Researcher: The target is shikimate kinase from Thermomicrobia, with this sequence: MKIALVGGCGSGKTTIAAELKRAGHDAYIVGQEHSEVRTLWAVRSPEAVVYLHVTLDAVRERRGEHWPGWLYKKQQQRLKNAYEAADVLVNTAEQTVEESVEAILAMFPGDGDHESSAD

The starting binder is an antibody Fv: VH: QVQLQQSGAEVMKPGASVKISCKGTGYSFSLYSIEWVKQRPGHGLERIGEINLYYDTTNYNEKFRGKATFTADKSSKTAYMQLSSLTSEDSAVYYCARVLTPKVKMAYWGQGTSVTVSS VL: DVLMTQTPLSLPVSLGDQASISCRSSQSLVDKDGIKLLEWYLQKPGQSPKLLIYKASNRFSGVPDRFSGSGSGTDFTLKISRVEAEDLGVYYCFQNRHEPFTFGGGTKLEIK

Backbone model:
Amino acid sequence: MKIALVGGCGSGKTTIAAELKRAGHDAYIVGQEHSEVRTLWAVRSPEAVVYLHVTLDAVRERRGEHWPGWLYKKQQQRLKNAYEAADVLVNTAEQTVEESVEAILAMFPGDGDHESSAD
Amino acid sequence: QVQLQQSGAEVMKPGASVKISCKGTGYSFSLYSIEWVKQRPGHGLERIGEINLYYDTTNYNEKFRGKATFTADKSSKTAYMQLSSLTSEDSAVYYCARVLTPKVKMAYWGQGTSVTVSS
Amino acid sequence: DVLMTQTPLSLPVSLGDQASISCRSSQSLVDKDGIKLLEWYLQKPGQSPKLLIYKASNRFSGVPDRFSGSGSGTDFTLKISRVEAEDLGVYYCFQNRHEPFTFGGGTKLEIK
């Protein structure tokens, strides 16, 4: 499935996309948080949109304690249309990557072997 | 595990107000909207409106504007609906429900709260 | 308001039968992005409603594959390929395309 991943800086987009690709999805990240084009996430016509929420505190822990609050807010505004269009909402500040991927795969099962996989 | 626990049944006099609570556990409370739904005995389901906890907005069916008021306490993970100026037409079971996404509504439901307005 | 008309109002069946429930809207439920904003709910006796189908054809988590949704525009159908006793109750369609968002009147699935 073609899945667009959107979320602010520090939300874990790259790591989660890699795990979804391992499960057989065509998962890719979108730099929506950096774009004034409110619907950048839609340009490649994804079949599904996954919104990755991150808190300011989590961004500061991951990217530096002086991460500007105004930048965080600006990124949240750029993400509003993606939030409203999302098929899955994930709180990456309160979940592990594993838990986040499990939540996404519950909505969009991977290629066929989840119940029988021994990897 | 997503759970929505509502307050207990209420017996009220005409003209009074009642406040129904809905506590959400097992998920990121502030990431999702809470929907409110009315069901009168022998009648179908009627959506009252929602409170979006992510953007702190409310949306009411115009029929219930002035009748229902939504609030929430994020620290206690509890949403509230207050019904004012009660009449016999307000006697119903009231449900809270958590959305899956902004475009997929009542995914997880509370157990319902019976309100009886007695003359 | 968008009127949601369900037929039939009551649907008596034998266990193992196929069941089909229709929902018609007074306006198209397809948004500007082609998303079909129609949901199906089941309310079993004495229980809260439960989501079955969203976006016209997507089964919610834990819903058996004997349930299927189809349709577009103003005409939507819920099918149950083999009715089981746990499927009995009242089925509601719901549109979230046009405010105020509205339910259909319900279809009671019951034993003959």

Where does it sit?

Modeller: Mainly across helix residues Q76, K80, Y83 and E84, strand residues Y51, H53, L89 and N91, and loop residues D87 and E94. Numbering is sequential along each chain, and residues without VH or VL are the target's. All structures and binding effects here are computed, not measured. Each mutant is compared with the reference, the best design so far.

Researcher: VH S28 hydrogen-bonds to N91 and E94, and VH Y55 rests against K80 and Y83. A colleague expects VH S28R with VH Y55R to bind more poorly. Do the predictions agree?

Modeller: Yes, predicted binding is far weaker. No reliable bound arrangement emerges, so contacts cannot explain it, and neither mutation can be singled out.

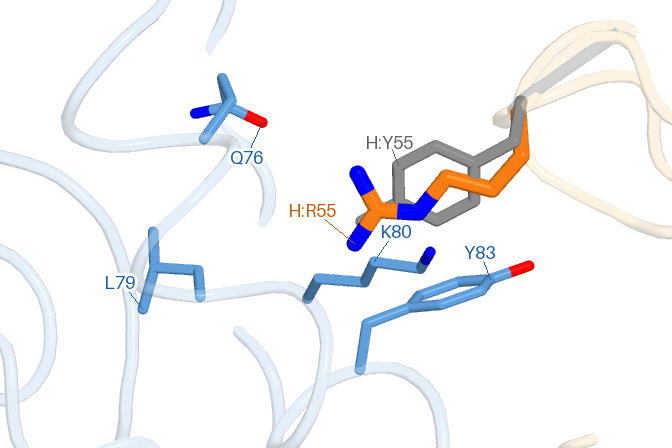
VH Y55R near Q76, L79, K80 and Y83, with the old side chain gray, the new one orange and target residues blue. The close-ups each come from a single predicted structure, whose polar contacts are dashed; the description keeps to bonds found in a majority of the models.

Researcher: VH P102 touches Y83, E84 and L89. What happens to affinity with VH P102Y?

Modeller: Predicted affinity holds steady, so proline stays. Tyrosine reaches Y83 and E84 but not L89; its bulk apparently adds little.

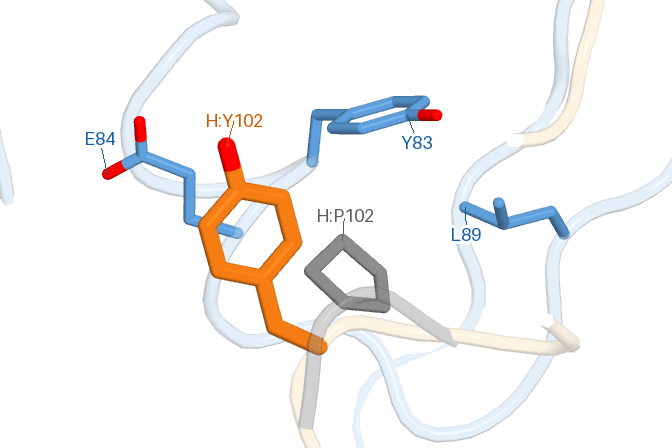
VH P102Y near Y83, E84 and L89.

Researcher: Beside that proline, VH K103 grazes E84. Does the binder attach better after VH P102V with VH K103R?

Modeller: Yes, it is predicted to, and this becomes the reference. Valine lies against Y83 and E84, while arginine hydrogen-bonds to the A85 backbone. That bond may help, but the two contributions cannot be separated.

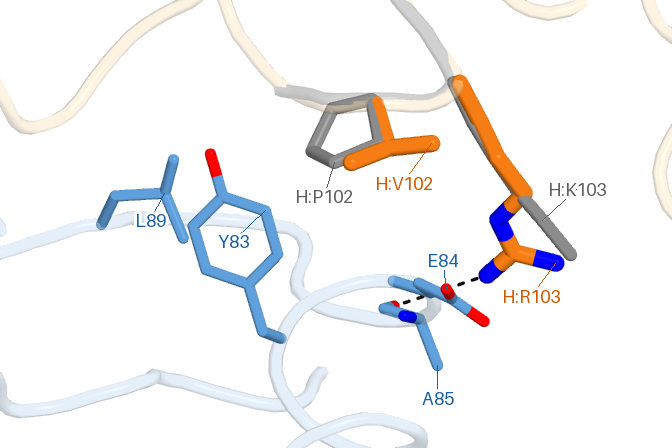
VH P102V and VH K103R near Y83, E84, A85 and L89.

Researcher: VH Y54 hydrogen-bonds to Y51, H53 and Q76 and presses against Y51, H53 and Y83. Would one anticipate weaker binding from VH Y54S?

Modeller: Yes, weaker binding is expected. Serine keeps only Y83, although VH Y55 gains a bond to the Q76 backbone. It is probably too small to cover this patch.

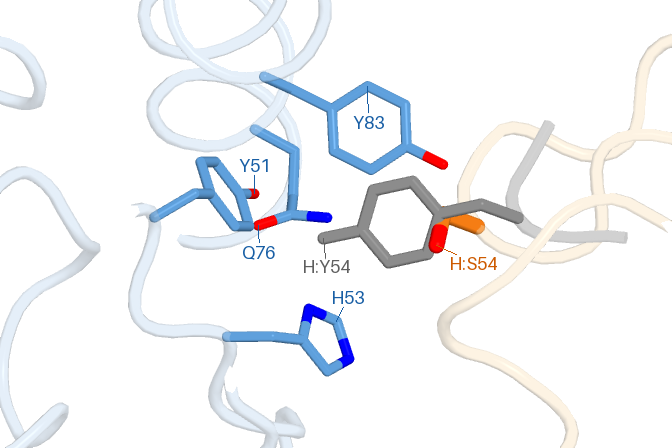
VH Y54S near Y51, H53, Q76 and Y83.

Researcher: VH T101 contacts A86 and D87, and VH S28 still bonds to N91 and E94. My colleague suspects VH S28R with VH T101S weakens binding. Is that so?

Modeller: Yes, greatly, in the prediction. Arginine forms a salt bridge with E94 but loses the hydrogen bond to N91. The new serine bonds to the A86 and D87 backbones, while VH Y54 loses its packing against Y51. Either mutation could be responsible.

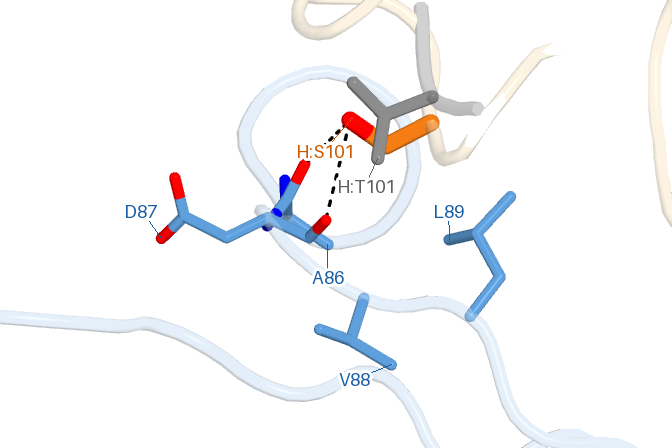
VH T101S near A86, D87, V88 and L89.

Researcher: What does VH T101S alone do to affinity, replacing that threonine beside A86 and D87?

Modeller: Computed affinity falls, though less sharply, suggesting VH S28R adds harm of its own. Serine makes the same backbone bonds and touches L89, and VL gains contacts with A106 and M107. Threonine's methyl group may be worth more than these.

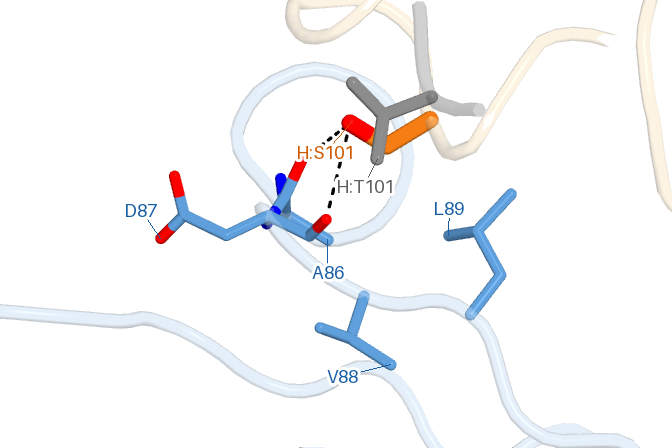
VH T101S near A86, D87, V88 and L89.

Researcher: VH Y54F removes the hydroxyl from the tyrosine that bonds to Y51, H53 and Q76. Is attachment better?

Modeller: No, it is modelled as about the same, and the reference stands. Phenylalanine lies against H53 and Y83 without any of those hydrogen bonds, so they seem to contribute little overall.

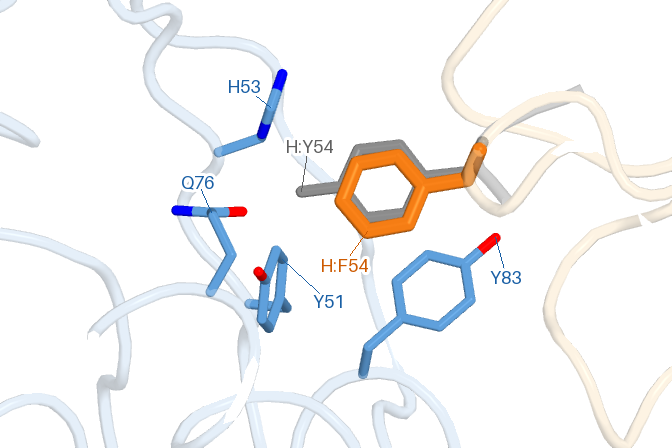
VH Y54F near Y51, H53, Q76 and Y83.

Researcher: Would one expect weaker binding from VH Y54L, which replaces that ring against Y51, H53 and Y83?

Modeller: No, better binding is expected, and leucine is carried forward. It nestles against Y51 and Y83, while VH N52 gains a hydrogen bond to Y83 and VH Y55 one to the Q76 backbone. A smaller hydrophobic group may let the loop settle while still covering the target's aromatic rings.

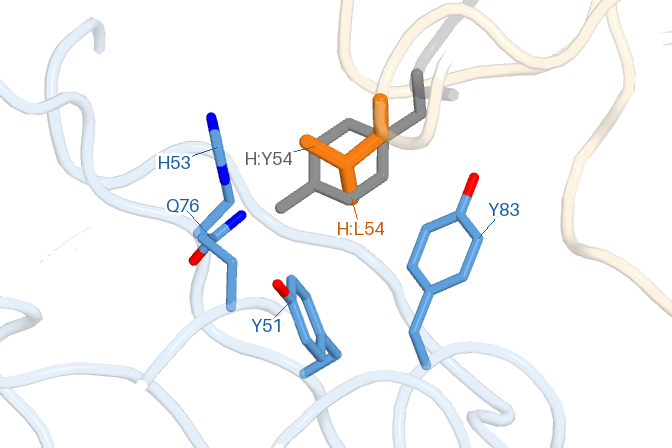
VH Y54L near Y51, H53, Q76 and Y83.

Researcher: VH L100 only brushes L89 and M107. My colleague thinks VH L100M with VH S28R, replacing the serine at N91 and E94, binds more poorly. Does it?

Modeller: Yes, much more poorly by prediction. Methionine meets M107, while arginine leaves N91 for the E94 backbone, Q95 and a salt bridge with E99. Losing serine's short-range bonds is a plausible cause, though methionine may share the blame.

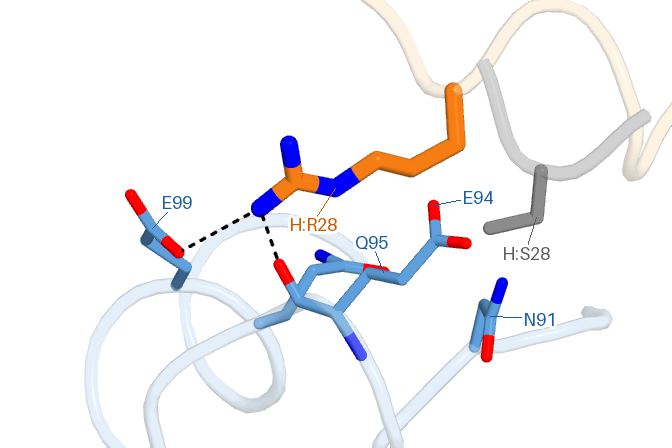
VH S28R near N91, E94, Q95 and E99.

Researcher: VH L31 sits among Y51, H53, L89, V90 and N91, its backbone bonded to Y83. What happens with VH L31F?

Modeller: Predicted affinity falls steeply. Phenylalanine keeps those five neighbours, but the Y83 bond disappears, as does VH Y55's bond to Q76. The ring probably crowds a space that leucine fits.

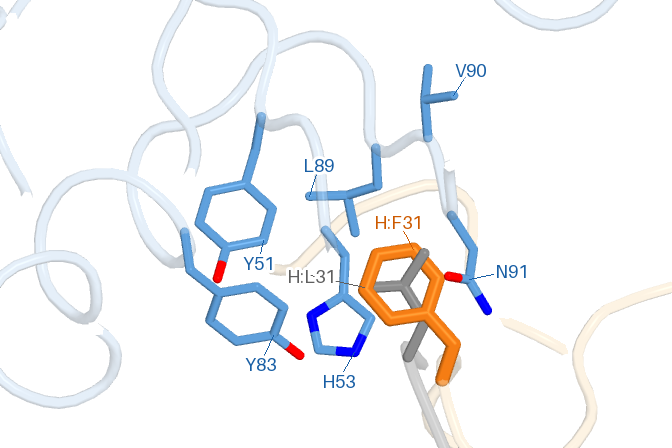
VH L31F near Y51, H53, Y83, L89, V90 and N91.

Researcher: VH T101 now rests on D87 only. Does VH T101G improve attachment?

Modeller: No, modelled attachment is far poorer. Glycine scarcely reaches A86, D87 or L89, and VH Y55 loses its Q76 bond. Removing the side chain likely leaves a gap and loosens the loop, despite new contacts elsewhere with A85 and M107.

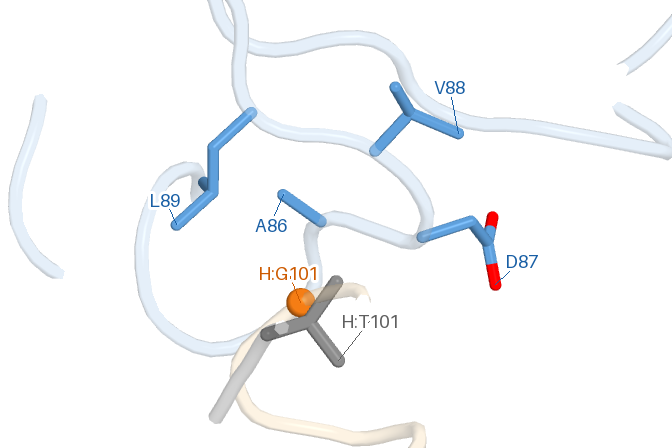
VH T101G near A86, D87, V88 and L89.

Researcher: Would one anticipate weaker binding when VH T101V replaces that threonine on D87?

Modeller: No, the prediction is stronger binding, making this the reference. Valine contacts A86, D87, V88 and L89, and VH Y55 settles against Q76. Valine keeps threonine's branched shape with a methyl for the hydroxyl, which apparently suits this largely nonpolar stretch.

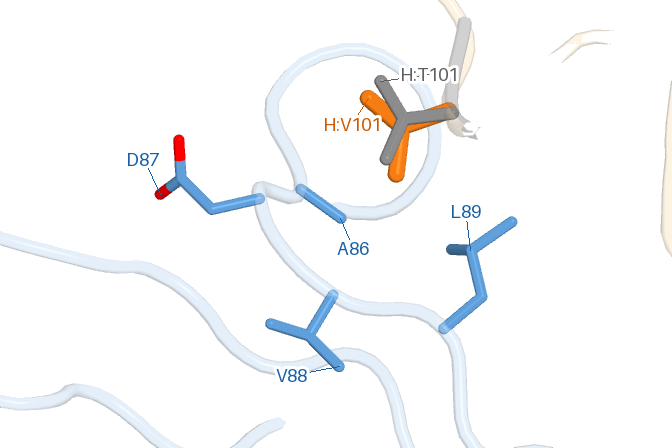
VH T101V near A86, D87, V88 and L89.

Researcher: VH L54 lies against Y51 and Y83, its backbone bonded to Q76, while framework residue VL Y54 skims M107. My colleague expects VH L54T with VL Y54K to weaken binding. Do you?

Modeller: Yes, the predicted loss is large. Threonine retains only Y83, and lysine still hardly meets M107. This resembles the result with serine at VH 54, but the VL mutation could also matter.

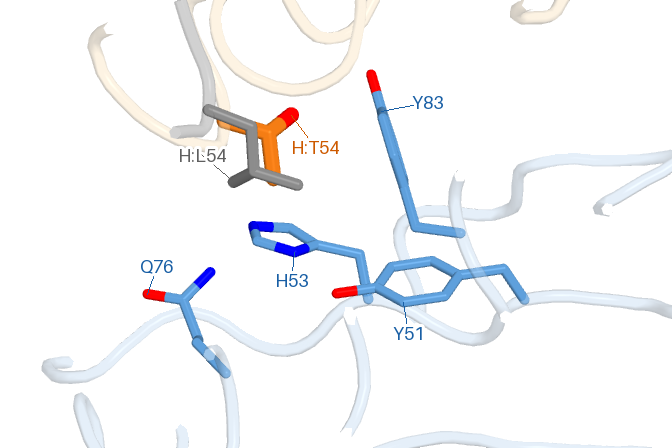
VH L54T near Y51, H53, Q76 and Y83.

Researcher: VH Y55 now bonds to the Q76 and K80 backbones and lies along Q76, K80 and Y83. How does affinity respond to VH Y55H?

Modeller: Computed affinity falls. Histidine still touches K80 and Y83, but both backbone bonds go, along with VH N52's bond to Y83. The shorter side chain probably cannot span the same stretch of helix.

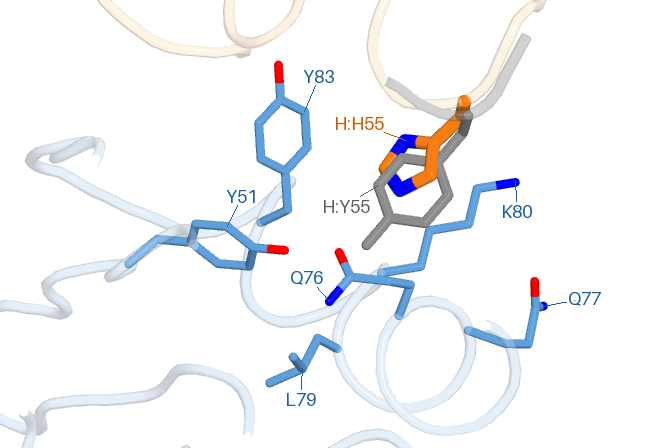
VH Y55H near Y51, Q76, Q77, L79, K80 and Y83.

Researcher: Does the binder attach better with VH Y55R alone replacing that helix-bound tyrosine?

Modeller: No, it is predicted to attach far less well. Arginine contacts K80 and Y83 without either backbone bond, and VH L31 loses its bond to Y83. Positive charge beside K80 may add to the cost of losing the ring.

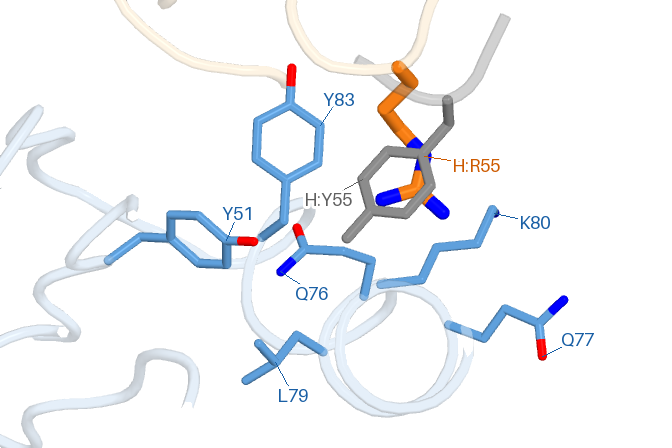
VH Y55R near Y51, Q76, Q77, L79, K80 and Y83.

Researcher: VL V30 makes no lasting target contact. Would one anticipate weaker binding from VL V30L?

Modeller: No, comparable binding is expected, and valine stays. Leucine also makes no lasting contact, which likely explains the indifference.

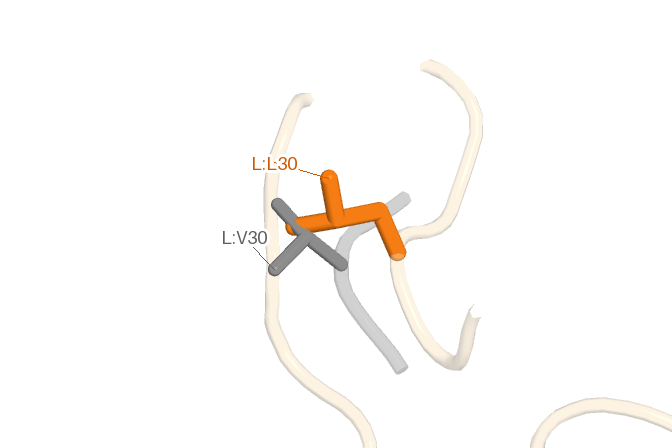
VL V30L, with no target residue close enough to draw.

Researcher: Which design comes out best, and what does this target want?

Modeller: The best carries VH Y54L, VH T101V, VH P102V and VH K103R. It has a confidently modelled interface and far better predicted binding than the start: VH: QVQLQQSGAEVMKPGASVKISCKGTGYSFSLYSIEWVKQRPGHGLERIGEINLLYDTTNYNEKFRGKATFTADKSSKTAYMQLSSLTSEDSAVYYCARVLVVRVKMAYWGQGTSVTVSS VL: DVLMTQTPLSLPVSLGDQASISCRSSQSLVDKDGIKLLEWYLQKPGQSPKLLIYKASNRFSGVPDRFSGSGSGTDFTLKISRVEAEDLGVYYCFQNRHEPFTFGGGTKLEIK

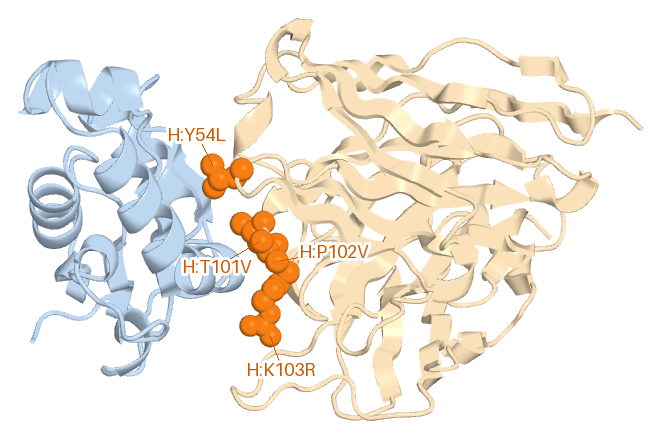
The whole final complex, with the target pale blue, the binder pale orange and side chains that differ from the start as orange spheres.

Modeller: The predictions favor closely fitted hydrophobic side chains: leucine at VH 31 against H53 and L89, leucine at VH 54 against Y51 and Y83, and valine at VH 101 along A86 to L89. They favor tyrosine at VH 55 for the helix and serine at VH 28 for N91 and E94. Valine at VH 102 and arginine at VH 103 are supported only as a pair. VH Y32 on L89 and the VL K55 salt bridge with D87 persist, but are untested.

They argue against arginine at VH 28, arginine or histidine at VH 55, phenylalanine at VH 31, small polar residues at VH 54, and serine or glycine at VH 101. Here, shape and nonpolar fit seem to be better guides than added hydrogen bonds or salt bridges alone.